Engineer: A methionine on a helix rich in acidic residues marks the site on our target, SH3 domain-binding glutamic acid-rich-like protein 3.

The target sequence is: MSRAHPGGGATEKLCGKCSSLLSGTEEGKRHTAAAMVIKLYYTTVTASREVKSQQARVICILDSKGVKYELVDISQDNALLEEMRTLSGNPNAMPPQLFNGTSYCGDHMLLEDAVEDNAVEKFLKLT

The starting minibinder, 88 residues long, is: SPPSAEEVILRVAEKKGPKYAELAEKYFNDPEMYSFLQGIYIFYEMYKGKPRRGEEKALNYVKRYMGDILPEEEVEEIREIVKELFSQ

The two are predicted to dock like this:
């Protein structure tokens, strides 16, 4: 777990170029009621320029919208990769992937579409 | 537990006919195309209250992400599956 992590000792190595990713002061409050926690499954260890770029873009969007979320770094434990694939219903899923609790929201392509329609909260099942 | 994208889309494709079912099965066995079909299902779930809008979104998604990758005939078959999905 990394960056402006709301509750854990996460690493802040994700994206250095999006201004909304500066410092942990923008991290969400731990007092999310009852809660469905937005989770971003991602990887800090990858050779793929596409995955790195997609993850940075996703984080930029979430931060700019003020969405509270937790980071789940699948590179830390292969069980987390399996969890991401099982919960998304796609045995070949690659990060980044977005969830509300255990409910699958979608990947970076669907998030980008939601941005264009000003529907990020609906995409994240927050509304 | 809700049905998977695979269950719903295959059922819809089977209702359209065997060529659509074969295409959907082919795509659910292809790692890249699997994600695109899931995206279509996510639009269906997200827009159940506004099926015309959801259909429009899904058809644009197909055009944007599949139109340059797939033969035009297969793109049209996917579009027909999308239309059937949102008409139910």
């Amino acid at each position: 777990m990394s960056r402006a992590h709301p509750g854990g000792g996460a690493t802040e190595k994700l994206c250095g170029k999006c201004s909304s990713l500066l410092s942990g002061t923008e991290e969400g409050k731990r007092h999310t009621a009852a809660a469905m926690v937005i989770k971003l499954y991602y990887t800090t260890v990858t050779a793929s320029r596409e995955v790195k770029s997609q993850q940075a873009r996703v984080i930029c969007i979430l931060d700019s919208k003020g969405v509270k979320y937790e980071l789940v770094d699948i590179s830390q434990d292969n069980a987390l990769l399996e969890e991401m694939r099982t919960l998304s219903g796609n045995p070949n899923a690659m990060p980044p992937q977005l969830f509300n609790g255990t409910s699958y929201c979608g990947d970076h392509m669907l998030l980008e579409d939601a941005v264009e329609d000003n529907a990020v909260e609906k995409f994240l099942k927050l509304t | 537990s809700p049905p998977s994208a695979e269950e719903v889309i295959l059922r819809v494709a089977e209702k359209k006919g065997p060529k659509y079912a074969e295409l959907a099965e082919k795509y659910f066995n292809d790692p890249e195309m699997y994600s695109f079909l899931q995206g279509i299902y996510i639009f269906y779930e997200m827009y159940k209250g506004k099926p015309r809008r959801g259909e429009e979104k899904a058809l644009n998604y197909v055009k944007r992400y599949m139109g340059d990758i797939l033969p035009e005939e297969e793109v049209e078959e996917i579009r027909e599956i999308v239309k059937e999905l949102f008409s139910q």

Analyst: All structures and outcomes here are computed predictions, with no binding measured. The model cannot place the starting binder on the target with confidence.

Engineer: That is our baseline. Following Q38L, in binder helix 3, how does the design compare?

Analyst: It is predicted to bind worse. Neither version has a reliable pose, so contacts cannot say why.

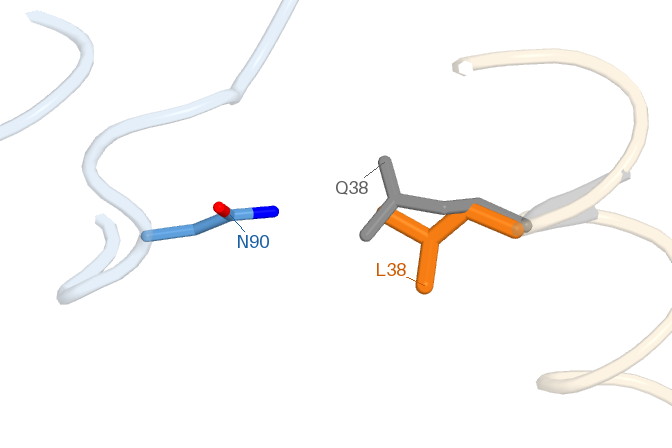
Q38L near target Asn90, with the old binder laid onto the new pose, the old side chain gray, the new one orange and target residues blue. Here and below, any dashes link polar atoms that lie close in one sampled model; some don't hold up in repeat predictions, and the text doesn't count them.

Engineer: Is binding gained or reduced with Q38S?

Analyst: Reduced, in the prediction. Placement stays uncertain with the smaller serine, leaving the loss unexplained, and Gln38 stays.

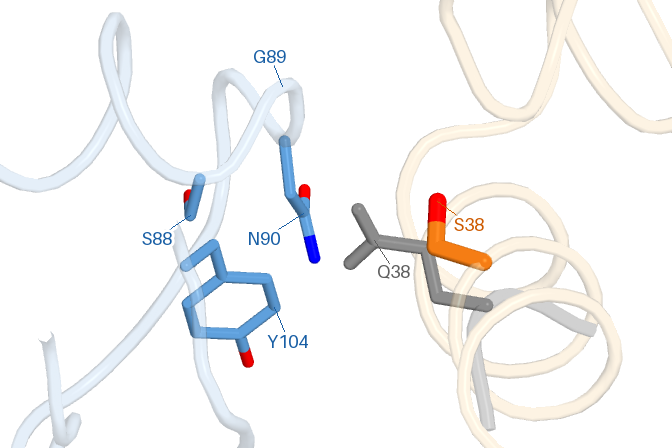
Q38S with target Ser88, Gly89, Asn90 and Tyr104.

Engineer: Is K57R with Y61F, both in helix 4, an improvement?

Analyst: Yes, a large predicted improvement, and the new baseline. A confident pose appears: binder Arg57 forms salt bridges with target Asp113 and Asp117, while Phe61 rests against target Met109 and Leu110. Arginine suits carboxylates and phenylalanine suits a nonpolar patch, but neither mutation can be credited alone.

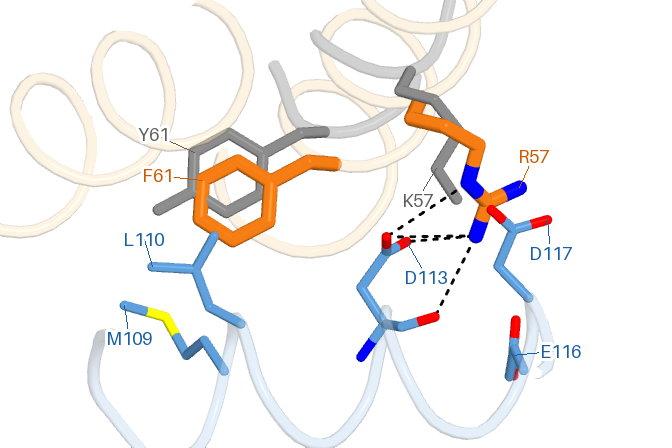
K57R and Y61F with target Met109, Leu110, Asp113, Glu116 and Asp117.

Engineer: With Q38Y and I42Y in helix 3, would the binder hold on more firmly?

Analyst: No, the model expects a far weaker hold. In the baseline, Gln38 hydrogen-bonds to the backbone of target Ser88 and touches target Tyr104, while Ile42 lies against target Tyr104 and Leu110. With two tyrosines the pose becomes uncertain, perhaps through crowding.

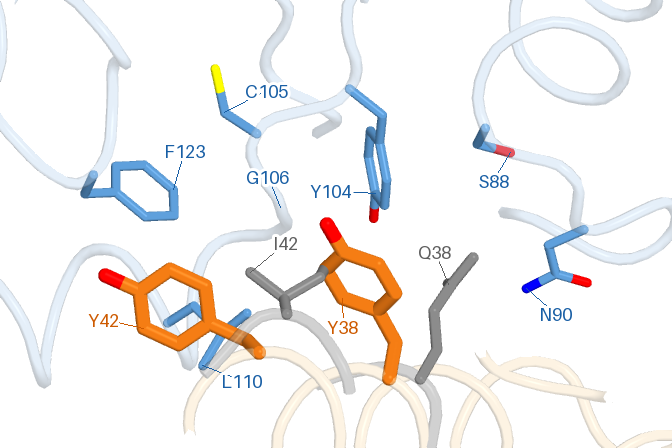
Q38Y and I42Y with target Ser88, Tyr104, Leu110 and their neighbors.

Engineer: Is the binder improved by Y34N, also in helix 3?

Analyst: It appears not; predicted binding worsens sharply. Tyr34 hydrogen-bonds to the backbone of target Gly89 and covers Asn90 and Pro91 in the same loop. Asparagine is probably too short to do both, and no dependable pose remains.

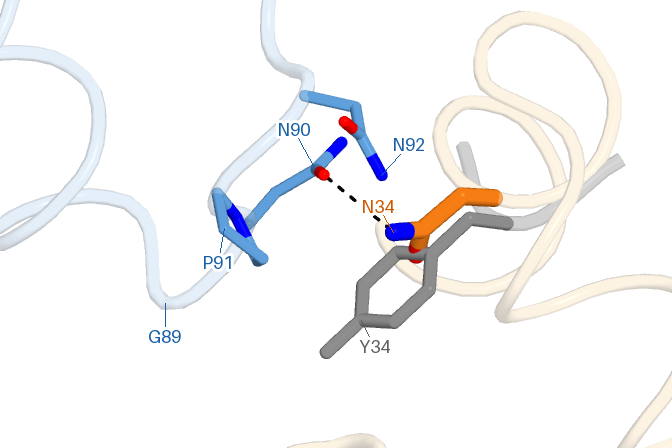
Y34N with target Gly89, Asn90, Pro91 and Asn92.

Engineer: Does S35H, next door, lose or gain affinity?

Analyst: It loses predicted affinity. Ser35 hydrogen-bonds to target Asn90, whereas histidine leans on target Met109, and binder Tyr47 loses its contact with target Lys122. The new contact apparently does not repay those losses.

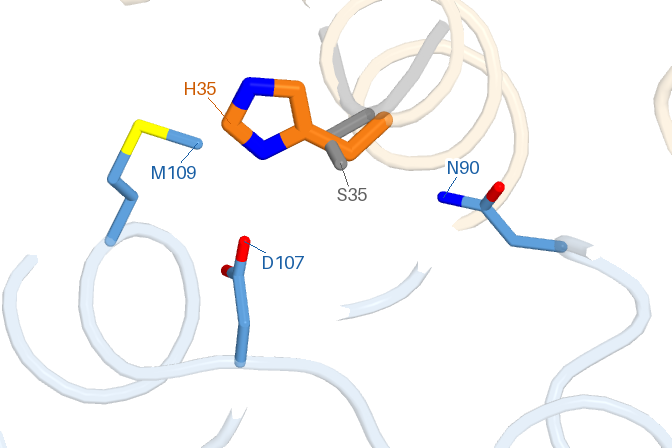
S35H with target Asn90, Asp107 and Met109.

Engineer: Following Y47N, farther along helix 3, how does binding compare with the baseline?

Analyst: It is predicted to be far worse. Tyr47 lies against target Lys122, and with asparagine the model cannot settle the binder. The ring's reach and surface may both matter.

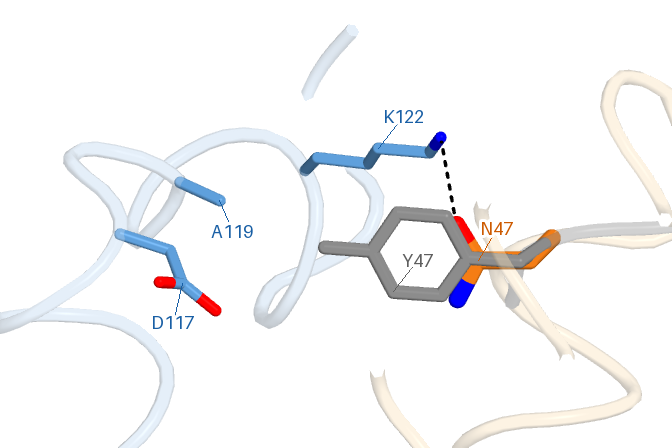
Y47N with target Asp117, Ala119 and Lys122.

Engineer: Is binding gained or reduced with the adjacent M46F?

Analyst: Greatly reduced, as modelled. Met46 fits against target Lys122 and Phe123, but phenylalanine leaves no trustworthy pose. A flexible chain may fit where a rigid ring cannot.

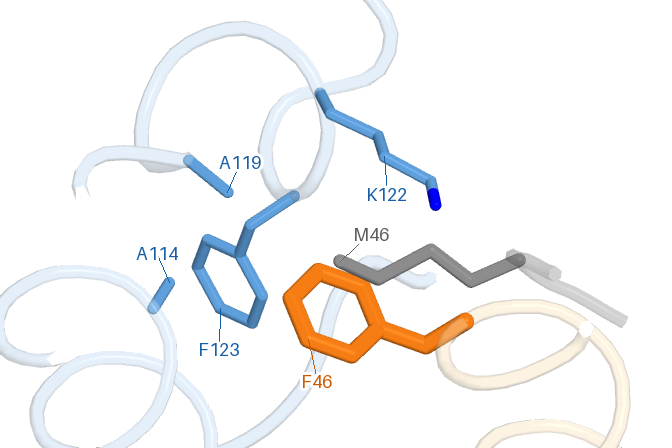
M46F with target Ala114, Ala119, Lys122 and Phe123.

Engineer: Is I42F together with M46F an improvement?

Analyst: No, it is a large predicted step backward. The baseline's packing on target Tyr104, Leu110, Lys122 and Phe123 gives way to an uncertain placement. M46F already does harm alone, so this design says little about Phe42.

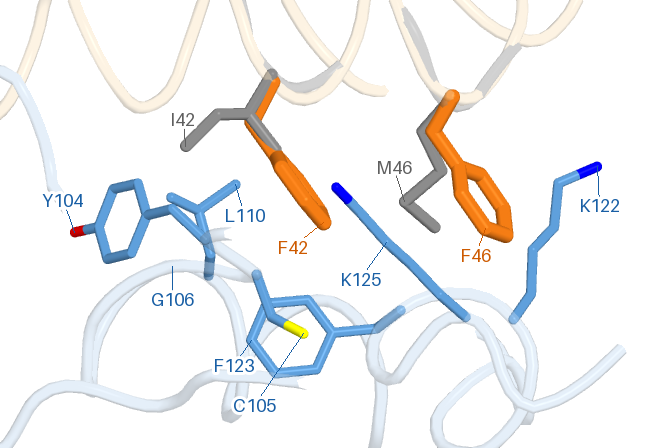
I42F and M46F, laid onto the earlier design's pose, with target Tyr104, Leu110, Lys122 and Phe123.

Engineer: Would I42Y alone give a firmer hold?

Analyst: No, a far looser one is expected. Isoleucine's fit against target Tyr104 and Leu110 is replaced by no clear binding mode. Tyrosine is probably too bulky or too polar here.

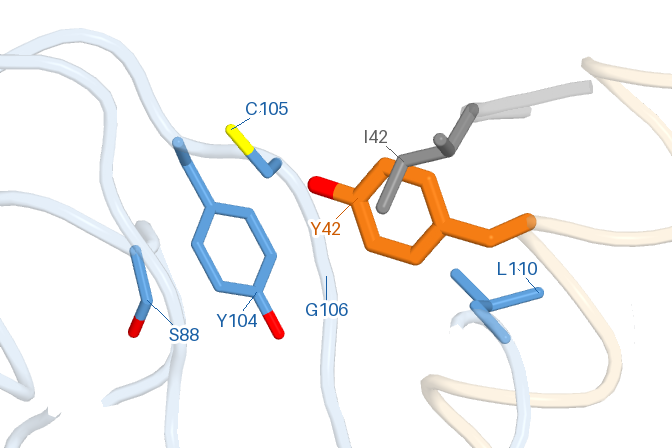
I42Y with target Ser88, Tyr104, Cys105, Gly106 and Leu110.

Engineer: Is the binder improved by Y65A, in helix 4?

Analyst: It appears not; computed binding falls steeply. Tyr65 presses on target Met109, and with alanine the pose is unreliable. A methyl group presumably cannot cover the methionine as a ring does.

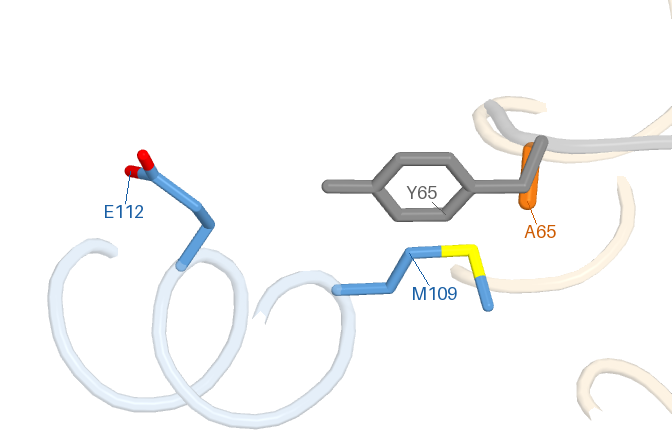
Y65A with target Met109 and Glu112.

Engineer: Does F36Y, in helix 3, lose or gain affinity?

Analyst: It gains predicted affinity and becomes the baseline. Either ring sits against target Met109, and binder Gln38 no longer touches target Tyr104. These contacts do not explain why the added hydroxyl helps.

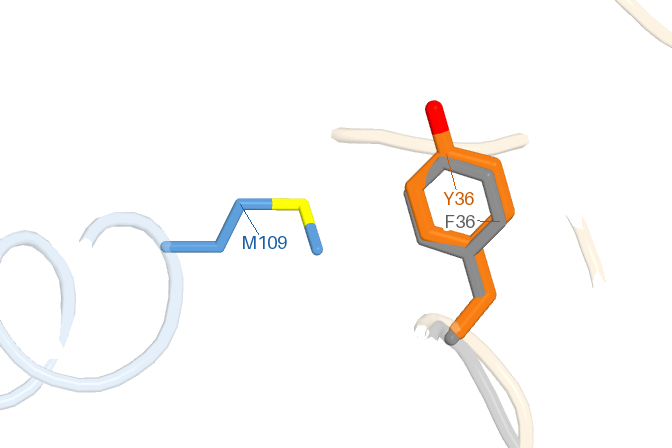
F36Y with target Met109.

Engineer: Following Y47F, how does the design compare with that baseline?

Analyst: It is predicted to bind far worse. Tyr47 only grazes target Asp117 and Lys122, and phenylalanine brushes just the lysine, although binder Gln38 regains its contact with target Tyr104. The hydroxyl may matter near the aspartate, but such light contacts hardly account for the size of the drop.

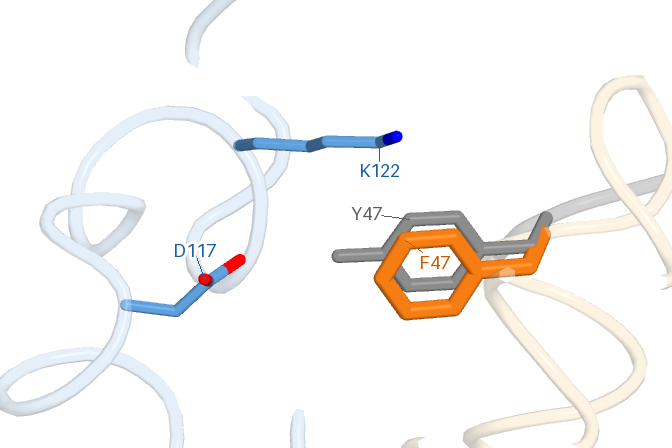
Y47F with target Asp117 and Lys122.

Engineer: Is binding gained or reduced with Q38Y plus R57H?

Analyst: Much reduced, by prediction. In the baseline, Gln38 bonds to the backbone of target Ser88, and Arg57 pairs with target Asp113 while touching Asp117. The double mutant cannot be placed reliably, and either mutation could be responsible.

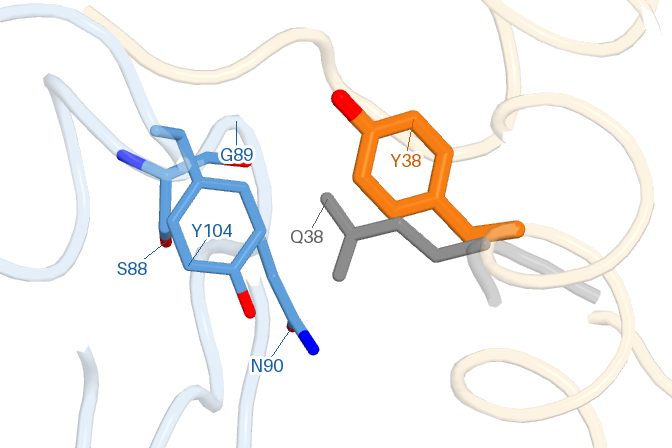
Q38Y, laid onto the earlier design's pose, with target Ser88, Gly89, Asn90 and Tyr104.

Engineer: Is G39N, in helix 3, an improvement?

Analyst: Yes, a large one in the model, and it is carried forward. Glycine scarcely reaches target Leu110, whereas asparagine packs against it and hydrogen-bonds to target Asp107, probably filling a gap with a suitably polar group. Binder Tyr34 also gains packing on target Gly89, though binder Ser35 and Phe61 let go of target Asn90 and Leu110, respectively.

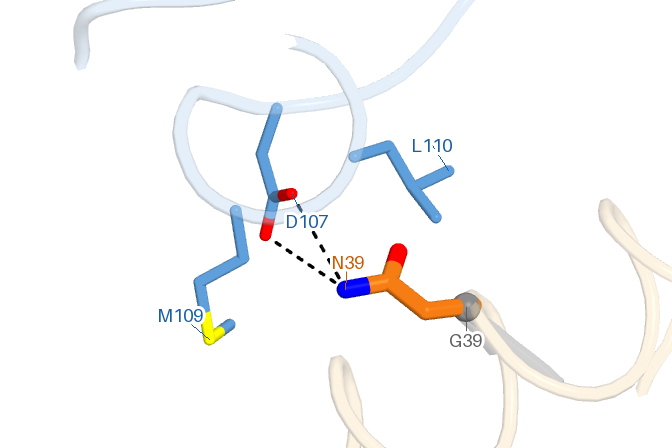
G39N with target Asp107, Met109 and Leu110.

Engineer: Would F61R make the binder hold more firmly?

Analyst: No, much less firmly, the model says. Phe61's contact with target Met109 is traded for salt bridges to target Asp113 and Asp117. Binder Arg57 and Arg64 also gain bridges, but binder Arg53 loses its own, and Tyr34 and Phe43 lose some packing. Extra charge seems a poor substitute for covering the methionine.

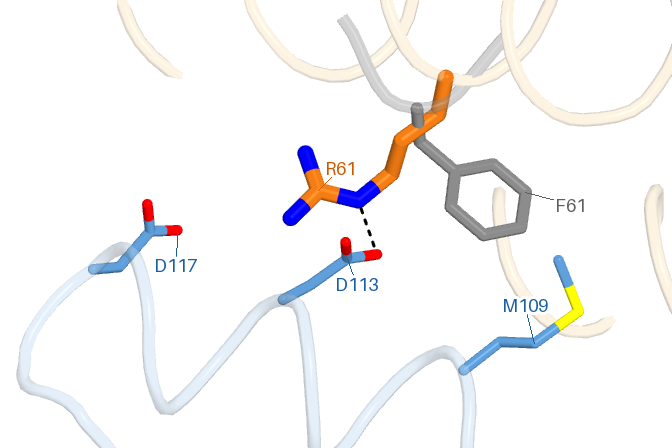
F61R with target Met109, Asp113 and Asp117.

Engineer: Is the binder improved by R57H alone?

Analyst: It appears not; predicted binding is far worse. Histidine hydrogen-bonds to target Asp113 and Asp117, but arginine's salt bridge to Asp113 is gone. The pose shifts: binder Met46 loses its backbone hydrogen bond to target Lys122 and its contact with Phe123, and binder Tyr34 stops packing on target Gly89. A shorter, mostly neutral side chain likely anchors helix 4 less well.

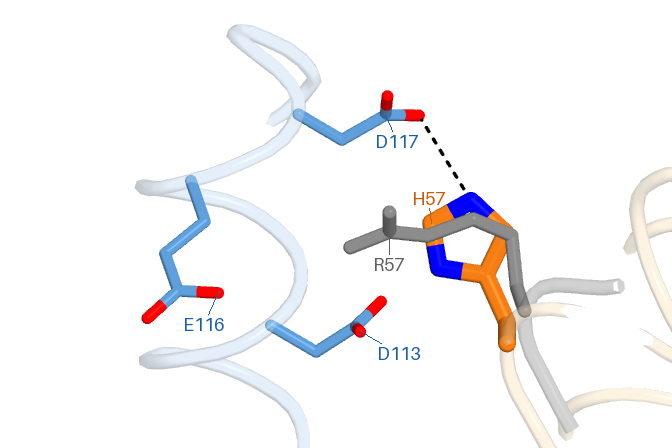
R57H with target Asp113, Glu116 and Asp117.

Engineer: Which design is best overall?

Analyst: The one carrying F36Y, G39N, K57R and Y61F, which has a confident interface and is predicted to bind far better than the start.

Its sequence is: SPPSAEEVILRVAEKKGPKYAELAEKYFNDPEMYSYLQNIYIFYEMYKGKPRRGEERALNFVKRYMGDILPEEEVEEIREIVKELFSQ

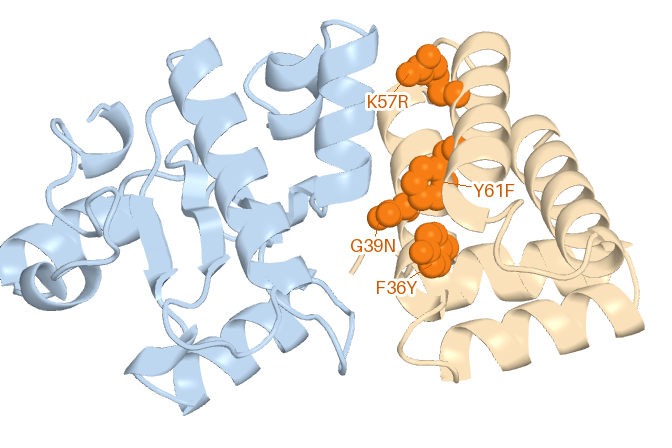
The final complex, with the target pale blue, the binder pale orange and side chains that differ from the start as orange spheres.

Engineer: What does this target want from a binder?

Analyst: The predictions favor two helices covering a nonpolar patch, with polar partners around it. Binder aromatics Tyr36, Phe61 and Tyr65 surround target Met109. Aliphatic Ile42 meets target Tyr104 and Leu110, and flexible Met46 meets target Lys122 and Phe123. Tyr34 and Gln38 hydrogen-bond to the target backbone at Gly89 and Ser88.

For the target's acids, the predictions favor binder Asn39 at Asp107, Arg57 at Asp113 and Tyr47, which hydrogen-bonds to Asp117 in the final design. Binder Arg53 and Arg64 add salt bridges to target Asp117 and Glu116, though no mutation tests them.

On the binder, the predictions disfavor tyrosine at 42, phenylalanine at 46, small replacements for the tyrosines at 34, 47 and 65, and loss of the hydroxyl at 47. They also argue against leucine or serine at 38, histidine at 35 or 57, and swapping the ring at 61 for arginine, however acidic the target looks.